# Reading the interface between a minibinder and a cupin

The starting design is a 77-residue minibinder modeled against a cupin domain-containing protein from Burkholderia. All structures here are computed, and each statement about binding is a prediction from the modeled interface, not a measurement.

Target sequence: MQIVDVLGIAGQIDVRYFNRVVARSGDQVVRMSVMTEPFGWHRHDNADEVFVGIDGTLVLEVLEGDAVACVRLQRGQLATVPRGTVHRTRPEGGRSVNLTVESADASTEWCDGPAT

Starting design: NTLQQQPNLALTPEALAAFKQLKALAEKKLGPDVYVNLEIDEEKNEMKLIVIKENKEPFLFKFDPETGEAEYVKKLR

Predicted complex (target, then binder):
Amino acid sequence: MQIVDVLGIAGQIDVRYFNRVVARSGDQVVRMSVMTEPFGWHRHDNADEVFVGIDGTLVLEVLEGDAVACVRLQRGQLATVPRGTVHRTRPEGGRSVNLTVESADASTEWCDGPAT
Amino acid sequence: NTLQQQPNLALTPEALAAFKQLKALAEKKLGPDVYVNLEIDEEKNEMKLIVIKENKEPFLFKFDPETGEAEYVKKLR
Repeated sequence: MQIVDVLGIAGQIDVRYFNRVVARSGDQVVRMSVMTEPFGWHRHDNADEVFVGIDGTLVLEVLEGDAVACVRLQRGQLATVPRGTVHRTRPEGGRSVNLTVESADASTEWCDGPAT
Repeated sequence: NTLQQQPNLALTPEALAAFKQLKALAEKKLGPDVYVNLEIDEEKNEMKLIVIKENKEPFLFKFDPETGEAEYVKKLR
């Protein structure tokens, strides 16, 4: 059993967006993300994605038909983005740290977002 | 009498140095405005950086622990 210090890793990182696998459970992987700029619109057609707030506030933007729904994930809060749902993330207040849980074979399809 | 367990940082000093070399090489090739996905294979002692620029095509960089050098490998299509 290994301990992973997600906040310790986040403190070592100075890029606009950093992602890494930090744990595995069966066919699911836990990834961490650190970001100071928005991560672009995309979808995962083959996997649901759980977001878990760790530090700062993560704004999760989700396309629902023609509209964008915004969810703020603070420390200790989580939400699931169903497969096929076009979404993006951005930090509120300059920097955010979150975890995600999704299938190890999740694919990513980049999308144009709502303004197209 | 020391029962305190130290946190296990996923980036050891060696891994952090390798990551910084990969980041510097990626920024030299693509500019500073990049998204990075770090992959570490502990069994093979390999570190890869998958770098995404606004063109949405990923670029693969690899750090070779035997040479101590980061290198650009290819676009991932």

Residues belong to the binder unless marked as the target's. In strand 1, V36 and L38 pair backbones with a target strand at Y17 and N19, while Y35 lies against target R16, Y17 and F39. Helix 1 and the preceding loop cover the target's N-terminal region.

Each candidate is compared with the template, the best design so far, and changes carry forward only when it becomes the new template.

## 1. L16K and V36A

L16 in helix 1 touches target Q12, and V36 rests on target F18. With both changed, computed binding goes down. No reliable pose emerges, perhaps because both changes reduce hydrophobic contact.

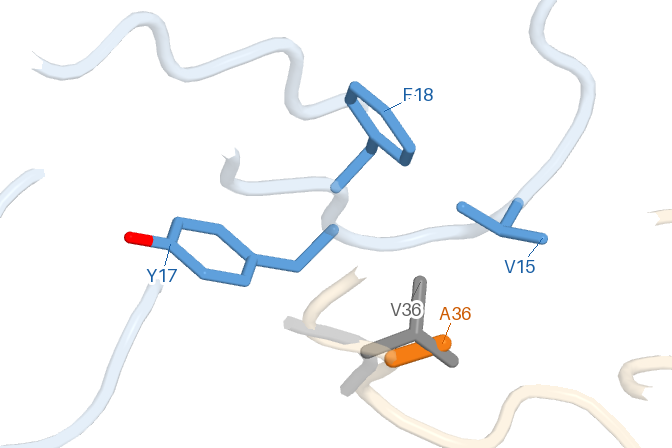
V36A overlaid on the template's pose near target V15, Y17 and F18, with the old side chain gray, the new one orange and target residues blue. These views use one predicted model apiece and draw its polar contacts as dashes; only those that persist from model to model count as bonds in the text.

## 2. K56G

K56, in strand 3, leans on target W110. Removing its side chain is predicted to be neutral. Glycine makes no lasting contact, but E54 gains a salt bridge to target R16, which may compensate.

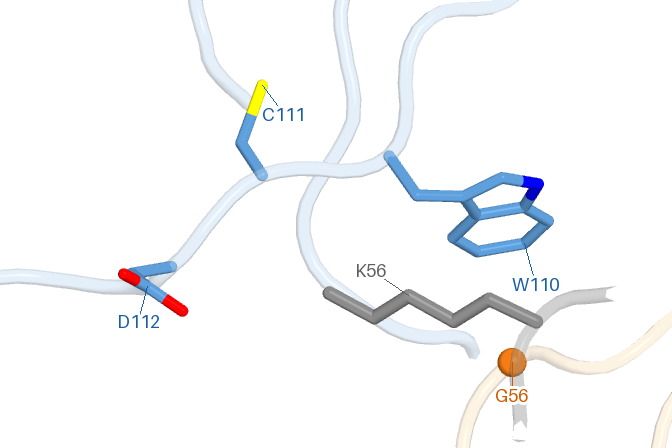
K56G beside target W110, C111 and D112.

## 3. F19Y and K56Y

Tyrosine replaces both F19, which sits in helix 1 against target I13 and F18, and K56, on target W110. Predicted affinity falls sharply, and the binder's placement becomes uncertain. A hydroxyl may be costly in F19's nonpolar surroundings, though neither change is tested alone.

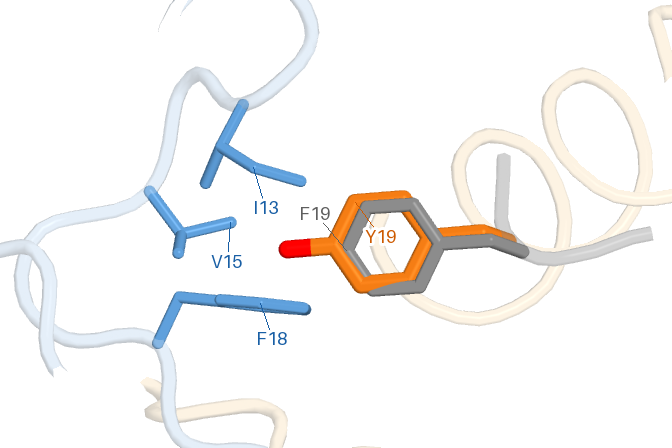
F19Y overlaid on the template's pose near target I13, V15 and F18.

## 4. Q5I and K56W

Q5, in the N-terminal loop, has no regular partner, while K56 contacts target W110. This candidate is a much poorer predicted binder, with no dependable pose. Both aromatic replacements of K56 accompany large losses, suggesting crowding, but each comes with a second change.

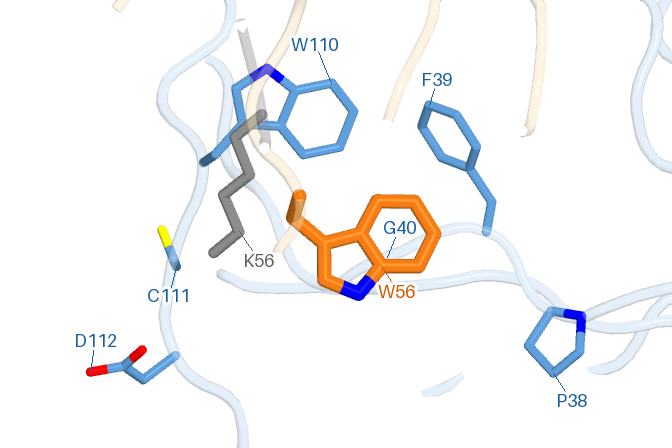
K56W near target F39, G40 and W110.

## 5. Q5E

The unengaged Q5 now takes a negative charge. Computed binding stays about level. Glutamate also finds no steady partner, which probably explains the indifference.

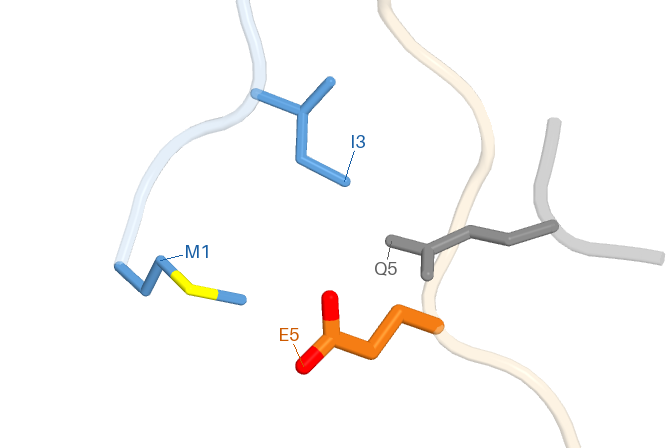
Q5E near target M1 and I3, with the template overlaid on the new pose.

## 6. P58E

P58 lies in strand 3, without sustained target contact. Predicted affinity rises greatly, and this candidate becomes the template.

E58 hydrogen-bonds to target W110, E54 forms a salt bridge with target R16, and R77 hydrogen-bonds to the backbone of target T108. A carboxylate suits the indole NH of tryptophan. Removing proline, which lacks a backbone NH, may also steady the strand.

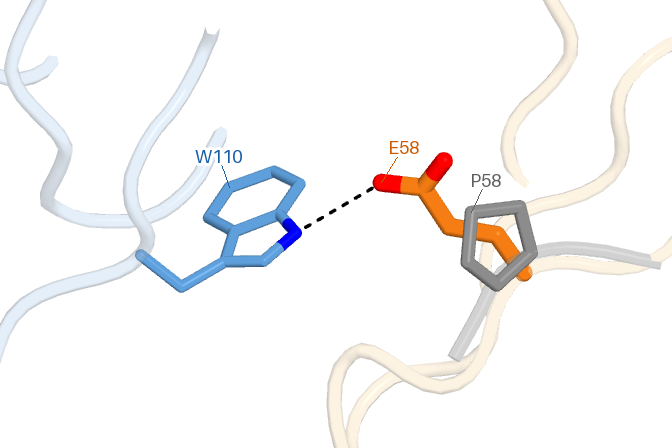
P58E beside target W110.

## 7. P7Y and A10M

In the template's N-terminal loop, P7 grazes target I3 and A10 meets target G8. Enlarging both is predicted to be neutral. M10 reaches target D5, G8 and Q12, and N37 gains a hydrogen bond to target R31, while Y7 stays unengaged. The contacts do not explain the lack of benefit.

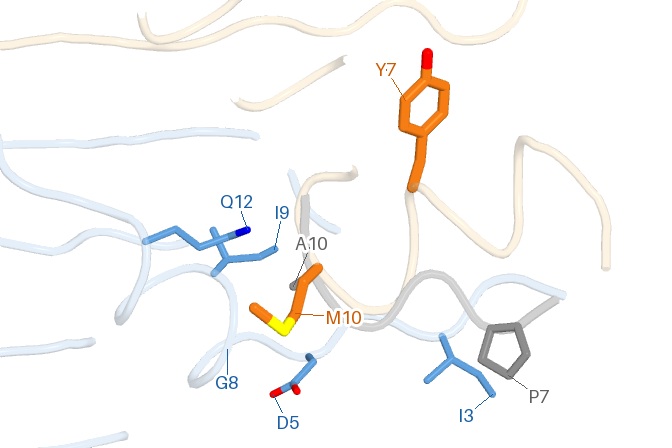
A10M and P7Y near target I3, D5, G8 and Q12.

## 8. K23V and E54K

K23 in helix 1 forms a salt bridge with target D14 and touches target V15; loop residue E54 pairs with target R16. The candidate is predicted to bind better, and both changes enter the template.

V23 keeps the contact with target V15. K54 pairs with target E37, despite lying near the like charge of target R16, and Y35 gains a hydrogen bond to that glutamate. Either the valine's nonpolar fit or the new polar network could account for the gain.

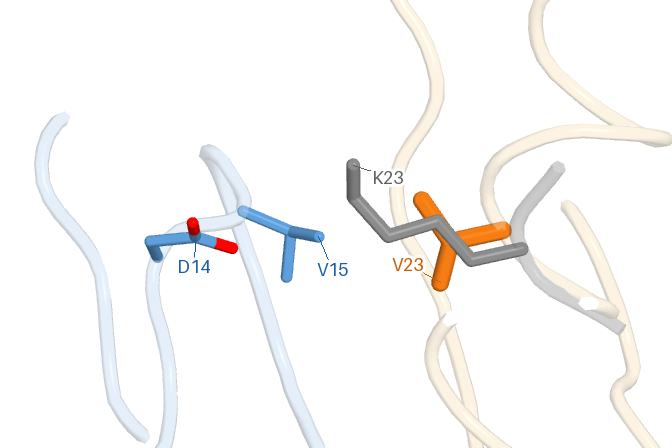
K23V beside target D14 and V15.

## 9. I40E

I40, in strand 1, only brushes target R20. With glutamate here, computed binding goes down, although E40 forms a salt bridge with that arginine. The ion pair may not repay the cost of stripping water from its charges.

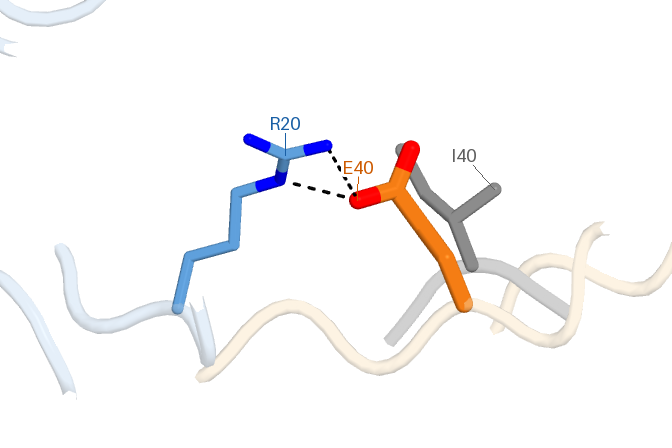
I40E beside target R20.

## 10. F19R and Y35V

F19 covers target I13 and F18. Y35 lies on target R16, Y17 and F39, hydrogen-bonding to target E37 and the backbone of target P38. Replacing both is predicted to be strongly deleterious. No convincing pose remains, plausibly because two broad aromatic surfaces disappear together.

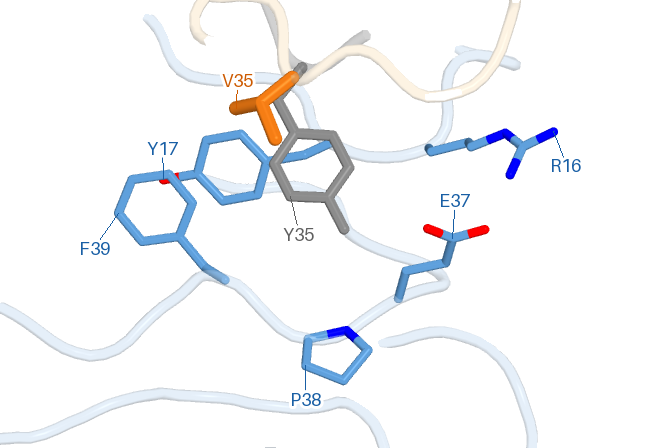
Y35V overlaid on the template's pose near target R16, Y17 and F39.

## 11. L38K and R77E

L38 nestles against target F18 and R20, while R77 in strand 4 lightly touches target T108 and W110. Predicted affinity falls steeply, leaving no trustworthy pose. Lysine seems ill suited between a phenyl ring and an arginine, though the charge reversal at 77 may contribute.

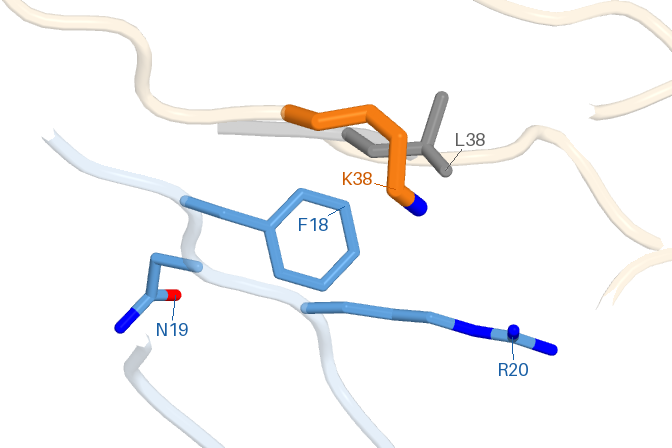
L38K near target F18, N19 and R20.

## 12. L9T and Y35M

Loop residue L9 skims target I3, V4 and D5, and Y35 both packs and hydrogen-bonds around target Y17 and F39. Computed binding is essentially unchanged.

M35 retains contact with those two rings but loses the hydrogen bonds, and K54 loses its salt bridge. T9 hydrogen-bonds to the backbone of target I3 and D5, so gains and losses may cancel.

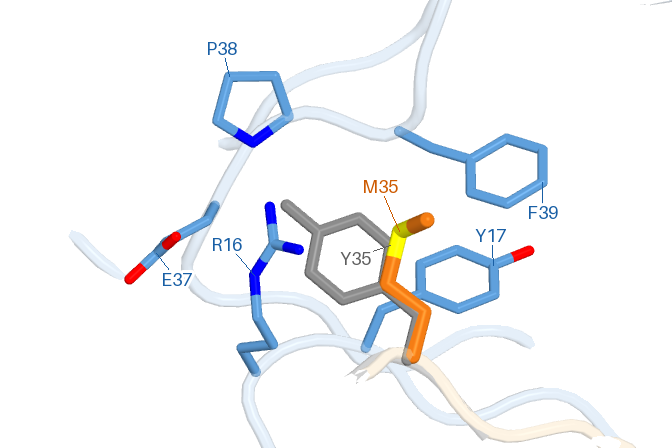
Y35M near target Y17, E37 and F39.

## 13. V23A and K56E

V23 rests on target V15, and K56 on target W110. This pair of changes gives a far poorer predicted binder.

A23 scarcely reaches target V15, E56 still meets the tryptophan, and Y35 loses contacts with target R16 and E37. Thinner packing may be responsible, as may a negative charge near target D112.

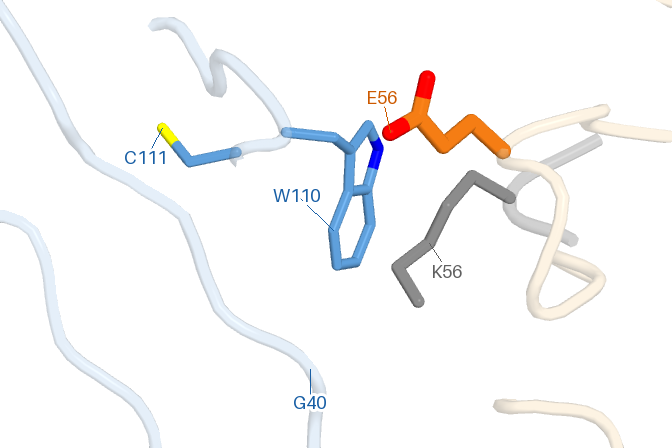
K56E near target G40, W110 and C111.

## 14. L9G and E42Y

Both loop residues make only glancing contacts, L9 with target I3, V4 and D5, and E42 with target Q2. Computed binding goes up, making this the new template.

The G9 backbone hydrogen-bonds to target R20, which Y42 merely grazes. The backbones of Q6 and N8 gain hydrogen bonds to target Q2 and D5, respectively, although A10 and L16 lose packing. Glycine may let the loop settle along the target, but its effect is not isolated.

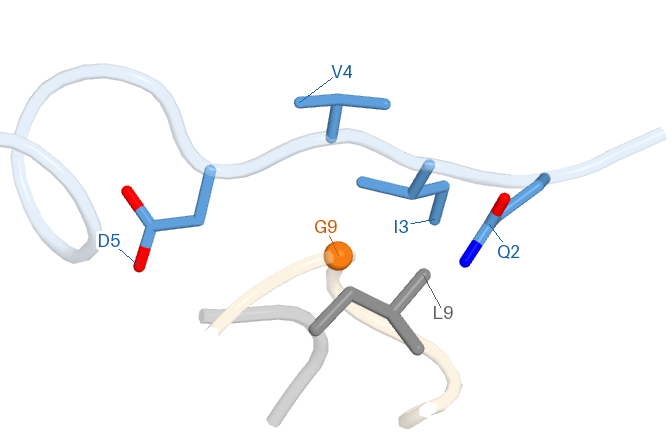
L9G near target Q2, I3, V4 and D5.

## 15. P32I and V36I

The backbone of loop residue P32 hydrogen-bonds to target R16, and V36 contacts target F18 from the paired strand. Predicted affinity holds roughly steady.

I32 lies against target R16, and I36 keeps the strand pairing while touching target V15. Y35 shifts its contacts toward target G40 and W110, in what seems an even exchange.

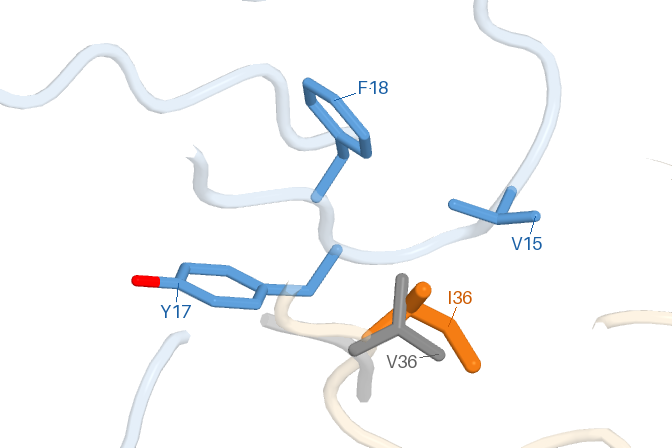
V36I near target V15, Y17 and F18.

## 16. Q6G and A10L

Q6 hydrogen-bonds through its backbone to target Q2, and A10 just reaches target I9 and Q12. Together the changes are predicted to be beneficial, and both are kept.

G6 preserves the backbone bond, and L10 fits against helical target residues G8, I9 and Q12. N8 adds contact with target I3, and N37 hydrogen-bonds to target R31. Leucine may fill this surface well, but methionine here was part of a neutral pair, so shape or the surrounding glycines may matter too.

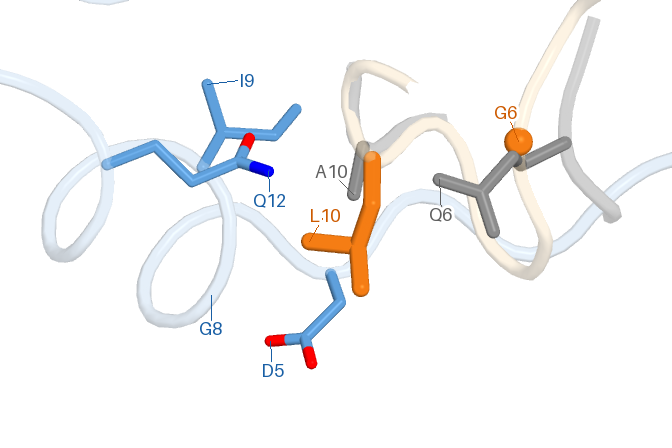
A10L and Q6G near target D5, G8, I9 and Q12.

## What this target wants from a binder

Candidate 16 is the best overall and is predicted to bind far better than the start. It carries Q6G, L9G, A10L, K23V, E42Y, E54K and P58E.

Final design: NTLQQGPNGLLTPEALAAFKQLVALAEKKLGPDVYVNLEIDYEKNEMKLIVIKKNKEEFLFKFDPETGEAEYVKKLR

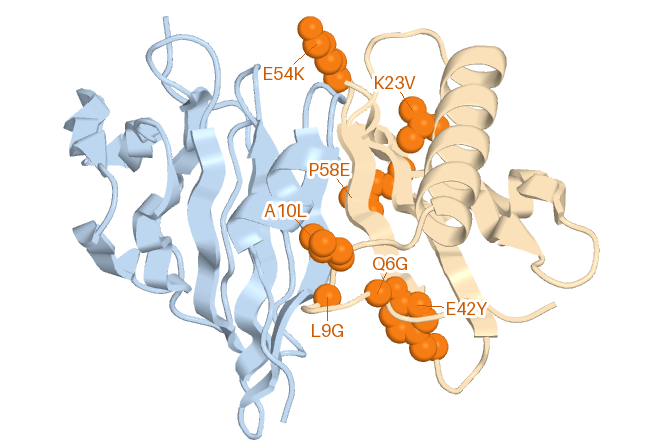
The final complex, with the target pale blue, the binder pale orange and side chains that differ from the start as orange spheres.

The predictions favor a paired strand with nonpolar side chains at 36 and 38, joined by F19 around target F18. Position 35 appears to need a large side chain across target Y17 and F39, such as tyrosine or methionine.

Around this core, the clearest preference is for glutamate over proline at 58, beside target W110. Paired changes also favor valine at 23 with lysine at 54, and a loop with glycines at 6 and 9 and leucine at 10.

The predictions argue against glutamate at 40, despite its salt bridge. Less certainly, since these changes come in pairs, they disfavor polar or charged groups at 16, 19 and 38, smaller side chains at 23, 35 and 36, and aromatic or acidic residues at 56.